Client: The target is transcription factor Adf-1-like from Bactrocera tryoni, possibly just one domain of it: MEDDECLIQNLIDSVEKKKCLYDKRDVFYFNRTNKDKAWKAIAELCGKSDLECKHRWKLLRERFCKEIKRLEAPSGSGMSYLEEWRFLKPMMFLKDSVTPRR

The starting design is a 79-residue minibinder: NPEIDRLEDELDRLERELDRLQRQIERLEDEYDRNAGDSERQREIMREIKRLSRQYDALAERRAAVLIRYKRAKAEAAQ

A model of the two together, with the target as the first chain:
């Protein structure tokens, strides 16, 4: 449904700007105070509580991980590959964060 | 580059310890919730959560300093 899509896109864009929320190589990744401030700023921009934004982000990240795994799987049937998840491309900044470090 | 390798090893060690402390704090937060109605026990648990949180924050600062050195060493090696 489209009534929720602007909120989700705003959330995705806001998280992308806060590297400490997803980039383990960010200096503030383990800084709990900076993460709390980041979520409060995101909540303000989205017009929602920080708890709701965190919860929504968790679900989006889980869906992104499933979609990335689906793209990497070998496939002989293509039916699920005909529809790309709407937010896959906007969330591609997470790709290195879900890949094991070597 | 031996310096980059040492810094990576130190980052891995610190990050593993930070993950361990986070799990300990989460277990205590769960125990705190299970002890609703026992305010003396909840105060004891909260004191421990605050103690571990200070350890976590100190370790996170050490890791941040090591990461800055690591990024500088990586940038210098790329010149």

Where do they meet?

Consultant: Two binder helices lie against the target's loop from K24 to N31, along with R32 and R101. Binder E15, L18, Y56, A60 and R63 gather around target F30. All structures and outcomes here are computed, with no experiment behind them.

Client: In the first trial, does Y56L+A60D bind more or less avidly than the starting design?

Consultant: Far less avidly, by prediction. Binder Y56 lies against target F30 and R32, and A60 against F30. The variant has no reliable placement, perhaps because it removes a ring and puts a charge beside a hydrophobic group.

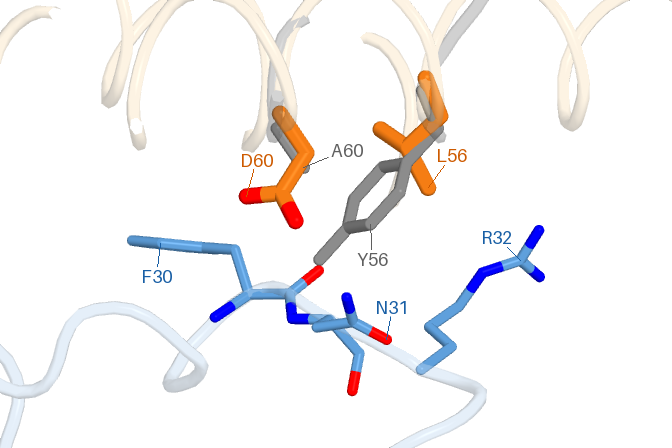
Y56L+A60D overlaid on the earlier pose near target F30, N31 and R32, with old side chains gray, new ones orange and target residues blue. Each close-up shows one of several predicted models, with close polar atoms joined by dashes; the discussion ignores those that don't recur across predictions.

Client: Would D19E+Q22E+E26D+A73L help or hurt?

Consultant: Hurt, in the prediction, and the docking becomes uncertain. Binder D19 only grazes target K24 and F30, Q22 grazes R32, and the other two make no lasting contact, so the contacts offer little explanation.

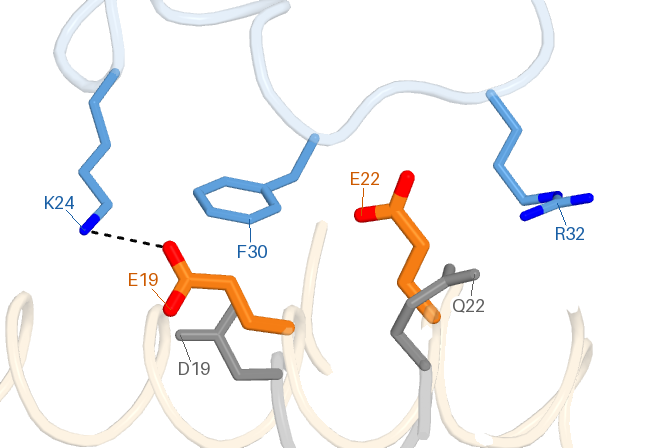
D19E and Q22E with target K24, F30 and R32.

Client: Is E15K+R63A+L67E+Y70Q beneficial, detrimental or neutral?

Consultant: Strongly detrimental to predicted binding, with no dependable pose. Binder E15 pairs with target R101, R63 hydrogen-bonds to the K24 and D26 backbone, and L67 rests on R25 and V27. Reversing a charge, removing those bonds or charging a nonpolar contact could each contribute.

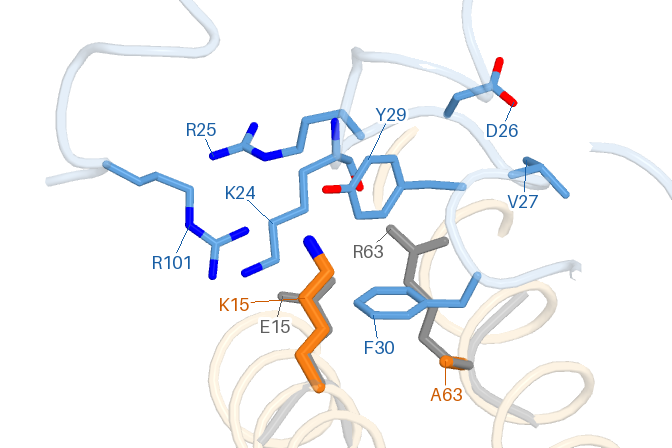
R63A and E15K overlaid on the earlier pose near target K24, D26, F30 and R101.

Client: Consider D12E+E15S+L18N+Q22M. Does it raise, lower or preserve binding?

Consultant: It lowers predicted binding sharply, leaving the placement unresolved. Binder E15 and L18 both cover target F30. Serine and asparagine probably offer that ring too little nonpolar surface, and serine cannot keep the salt bridge to target R101.

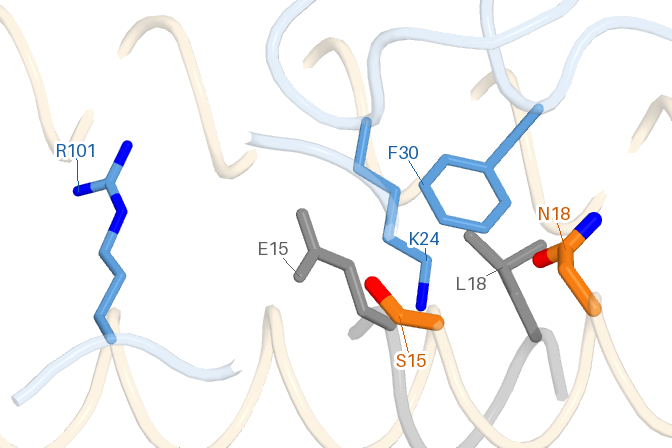
E15S and L18N with target K24, F30 and R101.

Client: Does E26D+S53A+R63Q+K71R bind more tightly or more loosely?

Consultant: Much more loosely, as modelled, with no settled pose. Binder S53 hydrogen-bonds to target R32, while R63 and K71 bond to the loop's backbone. These all change together, so none can be singled out.

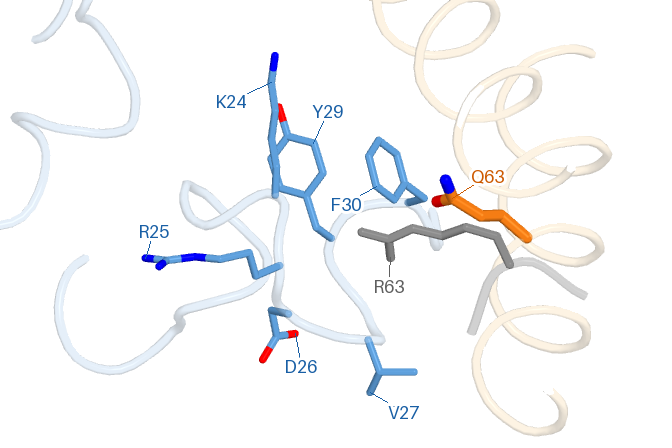
R63Q with target K24, D26 and F30.

Client: Is D12V+E15A+L18F+D19N more or less avid?

Consultant: Far less avid, computationally, and it cannot be placed with confidence. Binder L18 stays hydrophobic, but phenylalanine may crowd target F30. The binder also loses acids, including E15, facing a positively charged region.

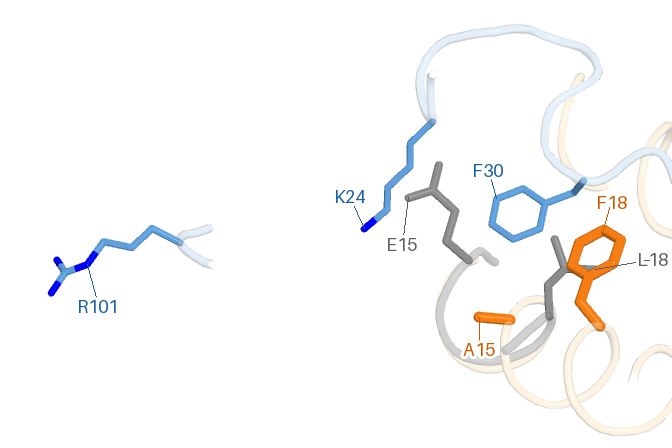
E15A and L18F with target K24, F30 and R101.

Client: Would E8D+S53Y help or hurt?

Consultant: It is predicted to help, and becomes the working design. Binder E8 has no stable contact, whereas D8 forms a salt bridge with target R25. Y53 trades serine's hydrogen bond for packing against target R32, and aromatic rings often suit arginine's flat charged group. Either mutation could supply the gain.

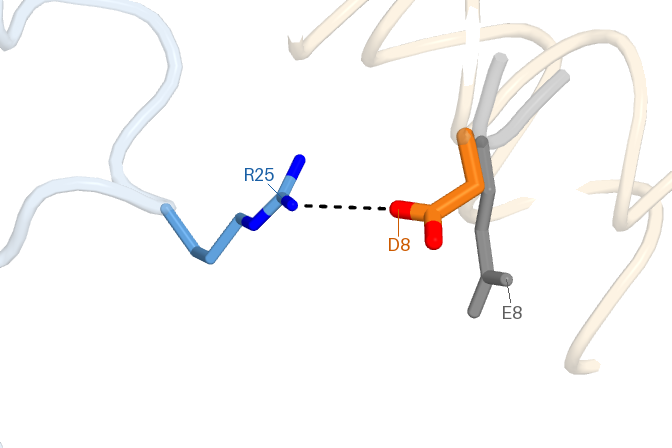
E8D with target R25.

Client: Which label fits E15D+L18F+D57N+A60I: beneficial, detrimental or neutral?

Consultant: Detrimental, by a wide predicted margin, with no credible pose. Binder E15, L18 and A60 all touch target F30, so shortening one and enlarging the others may spoil its seat. D57N also removes the charge that pairs with target R32.

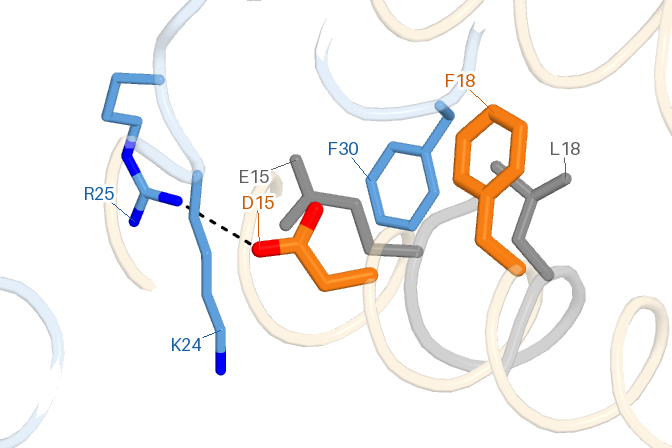
E15D and L18F with target K24, R25 and F30.

Client: Does E15A+L18F+D19S+A60G raise, lower or preserve binding?

Consultant: It greatly lowers computed binding, and the docking is unresolved. All the replaced residues touch target F30, though D19 only faintly. Reshaping so much around that ring may be the trouble.

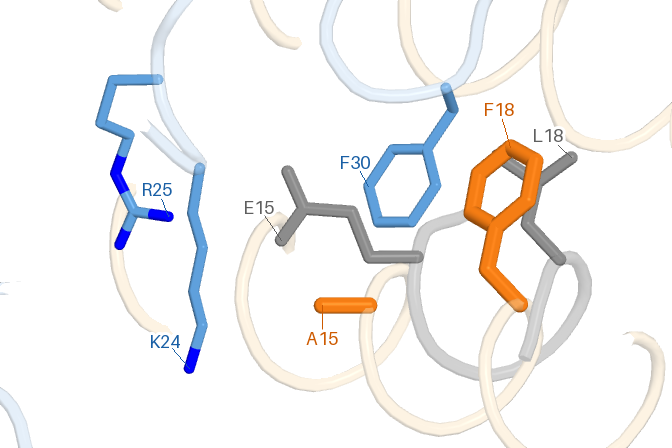
E15A and L18F with target K24, R25 and F30.

Client: Is D12T+L18E+Y53I+K71M tighter or looser?

Consultant: Much looser in the prediction, with no trustworthy placement. L18E puts a charge where the binder meets target F30, Y53I removes the ring against R32, and methionine cannot make K71's hydrogen bond to the R25 backbone. Any could matter.

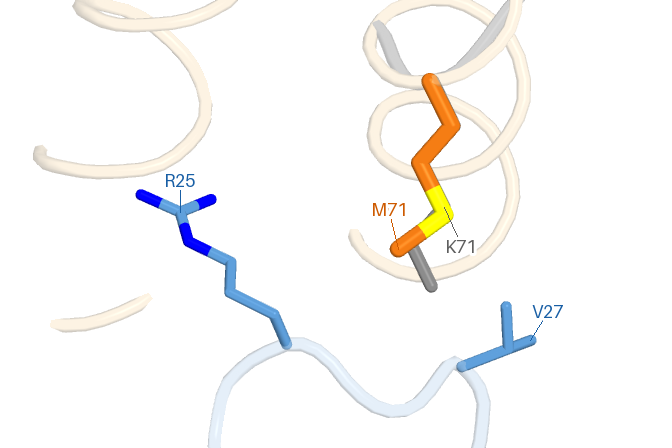
K71M overlaid on the earlier pose near target R25 and V27.

Client: Does L11T+D57E+A64V+K71M bind more or less avidly?

Consultant: Far less avidly, as modelled, again without a firm pose. Binder K71 loses its hydrogen-bonding group, and the acid paired with target R32 lengthens. L11 and A64 only brush target R25 and V27, though valine might crowd the latter.

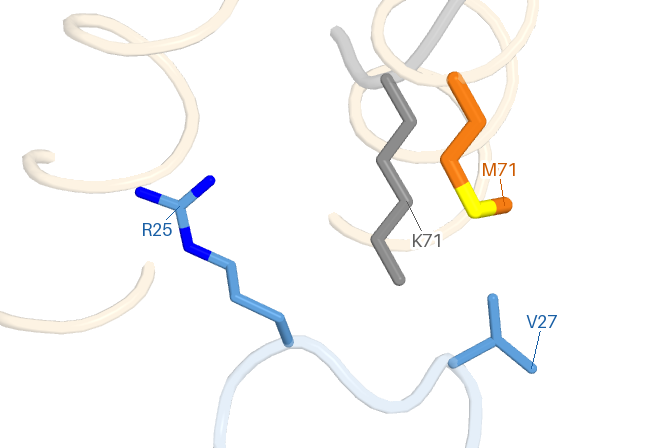
K71M with target R25 and V27.

Client: Would L11Y alone help or hurt?

Consultant: Hurt badly, by prediction, and no convincing pose remains. Binder L11 only skims target R25, yet this mutation alone causes the loss. Tyrosine may be too bulky there, so a light contact need not mean spare room.

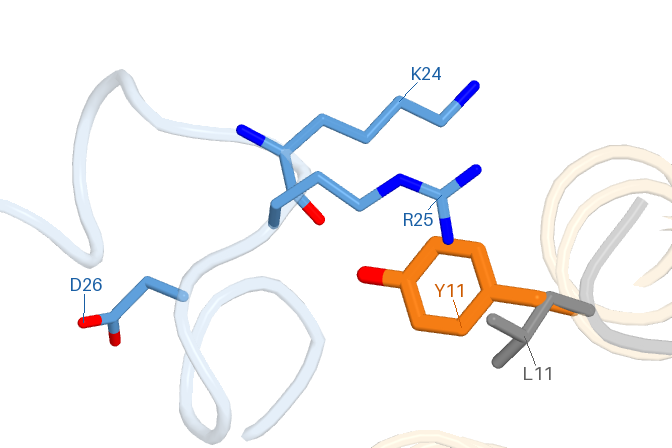
L11Y overlaid on the earlier pose near target K24, R25 and D26.

Client: Is R63H beneficial, detrimental or neutral?

Consultant: Beneficial in the prediction, so it joins the working design. Binder H63 gives up arginine's hydrogen bonds to the target's K24 and D26 backbone but stays against F30, and binder L11 now rests on R25. Those bonds appear dispensable. A compact ring may suit F30 better, with less positive charge near a basic loop.

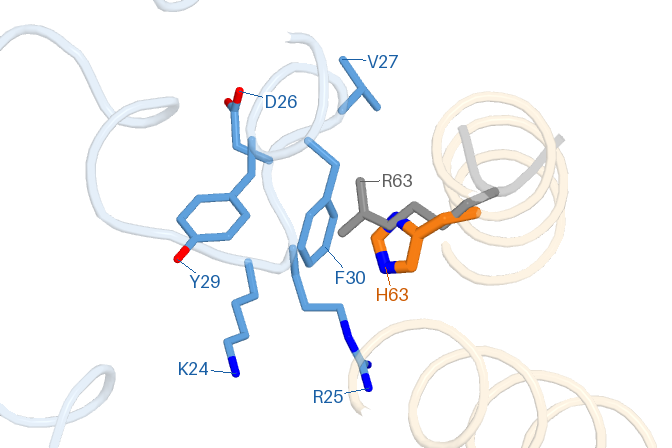
R63H with target K24, D26 and F30.

Client: Consider R16A+D33L+R54V+A58P. Does it raise, lower or preserve binding?

Consultant: It raises predicted binding, and all four carry forward. Binder D33 has no stable contact, but L33 nestles against L51, E52 and H55 on a target helix. Binder D8 and L11 shift from target R25 to R102, which E15 also engages, while D12 loses its salt bridge to R25. The new hydrophobic contact is a plausible cause, though the other mutations, away from the target, could alter the binder's shape or charge.

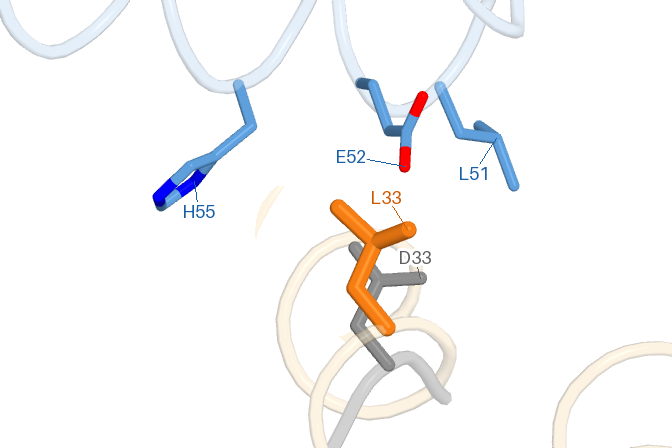
D33L with target L51, E52 and H55, the old binder overlaid on the new pose.

Client: Does D8E+L11D+A60Y+H63V bind more tightly or more loosely?

Consultant: Far more loosely, the prediction says, despite new contacts. Binder D11 pairs with target R102, and Y60 touches F30 and hydrogen-bonds to N31. But binder positions 8 and 15 lose their salt bridges to R102, and V63 leaves F30. The bulky tyrosine may disturb the fit.

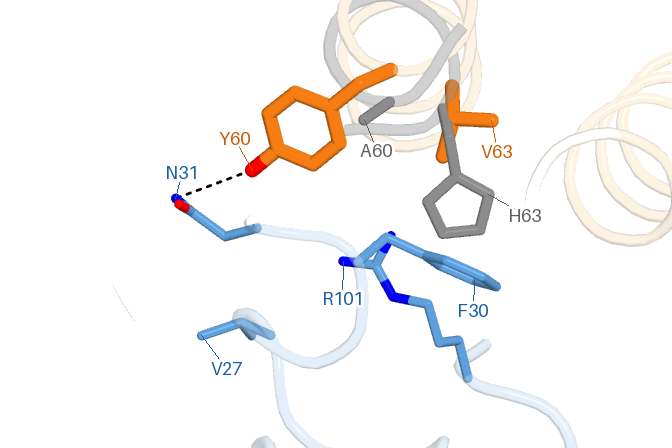
A60Y and H63V with target V27, F30, N31 and R101.

Client: Is Q22D+E48Q+A60G+A64G more or less avid?

Consultant: More avid, as computed, and this becomes the working design. Binder G60 and D22 only brush target F30, G64 brushes V27, and Q48 stays clear. Binder Y56 loses a hydrogen bond to F30's backbone but gains contact with R32, and E26 reaches target K58. The glycines may let the loop settle differently, although A60G also appears in an earlier losing set, so its own effect is unclear.

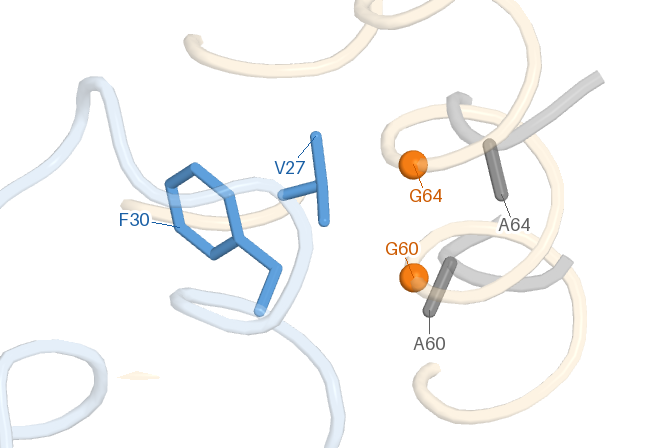
A60G and A64G with target V27 and F30.

Client: Would D8N+D30E help or hurt?

Consultant: Neither, really: predicted binding is about the same, and the working design stays. Binder N8 loses the salt bridge to target R102. E30 keeps the one to target K58 and lies against H55 instead of hydrogen-bonding to it. Both changes may be tolerated, or they may cancel.

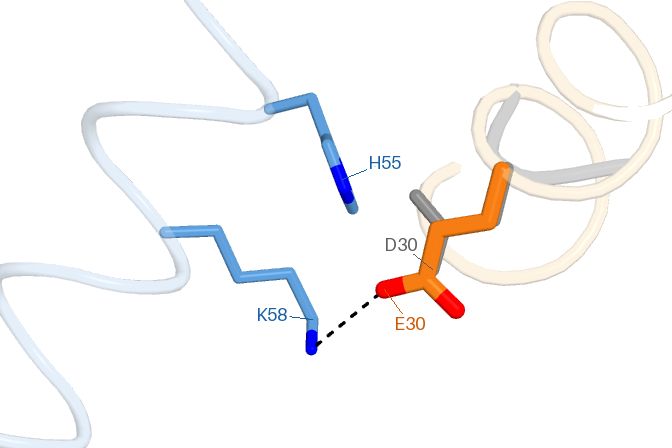
D30E with target H55 and K58.

Client: Is D8P+E26R+Y53F+Y70A beneficial, detrimental or neutral?

Consultant: Detrimental to predicted binding. Binder F53 keeps the contact with target R32, but P8 and A70 let go of R102, and E15 loses its salt bridge there. E26R replaces contact with target K58 by a positive charge near target K35. Repulsion and the weaker hold on R102 could both contribute.

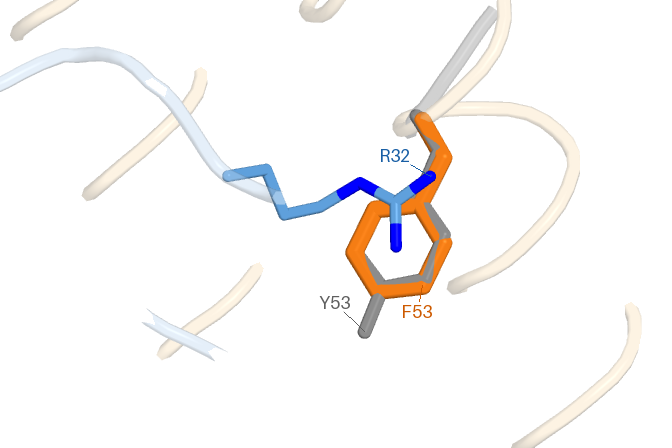
Y53F with target R32.

Client: Does D8E+L33D+Y53E+G64A raise, lower or preserve binding?

Consultant: It lowers modelled binding steeply. Binder D33 loses leucine's contact with target L51 and H55, and neighboring E29 and D30 lose contacts on that helix. E8 releases target R102, while A64 still brushes V27. New salt bridges from binder E53 to R32 and E26 to K58 do not compensate. This supports a role for L33 without isolating it.

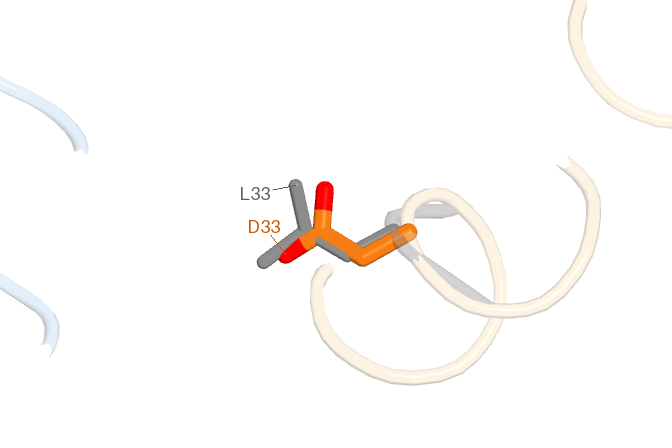
L33D, the old binder overlaid on the new pose, with no target residue near enough to draw.

Client: Which design is best overall?

Consultant: The one carrying E8D+R16A+Q22D+D33L+E48Q+S53Y+R54V+A58P+A60G+R63H+A64G. It has a confidently modelled interface and is predicted to bind far better than the start.

Its sequence is: NPEIDRLDDELDRLEAELDRLDRQIERLEDEYLRNAGDSERQREIMRQIKRLYVQYDPLGERHGAVLIRYKRAKAEAAQ

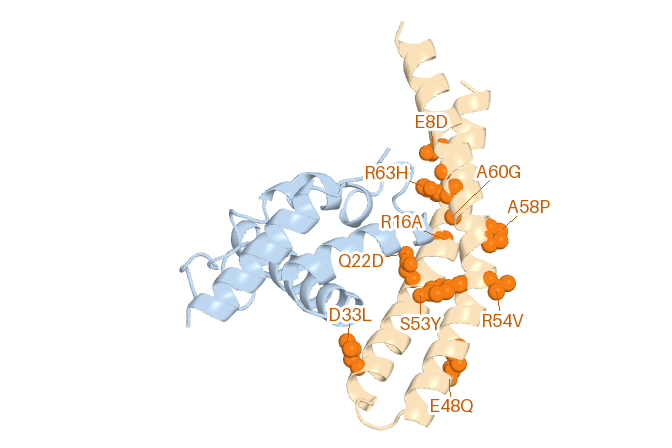
The final complex, with the target pale blue, the binder pale orange and side chains that differ from the start as orange spheres.

Client: What does this target want from a binder?

Consultant: The predictions favor a close fit around target F30, supplied by binder E15, L18, Y56 and H63, with small residues at 60 and 64. They favor an aromatic at 53 and an acid at 57 for target R32. Binder L67 and I68 give V27 nonpolar partners, and K71 hydrogen-bonds to the R25 backbone.

On the target's helix, they favor binder L33 and Y32 against L51, flanked by acidic E26, E29 and D30 facing K54 and K58. Binder D19 pairs with target K24. D8, D12 and E15 pair with target R102, which L11 and Y70 also touch, though D8's charge may be optional.

The predictions disfavor tyrosine at binder position 11. With less certainty, since the mutations come in groups, they also disfavor replacing E15, L18 or K71, enlarging position 60, adding positive charge at 26, or trading the packing at 33 and 53 for acids.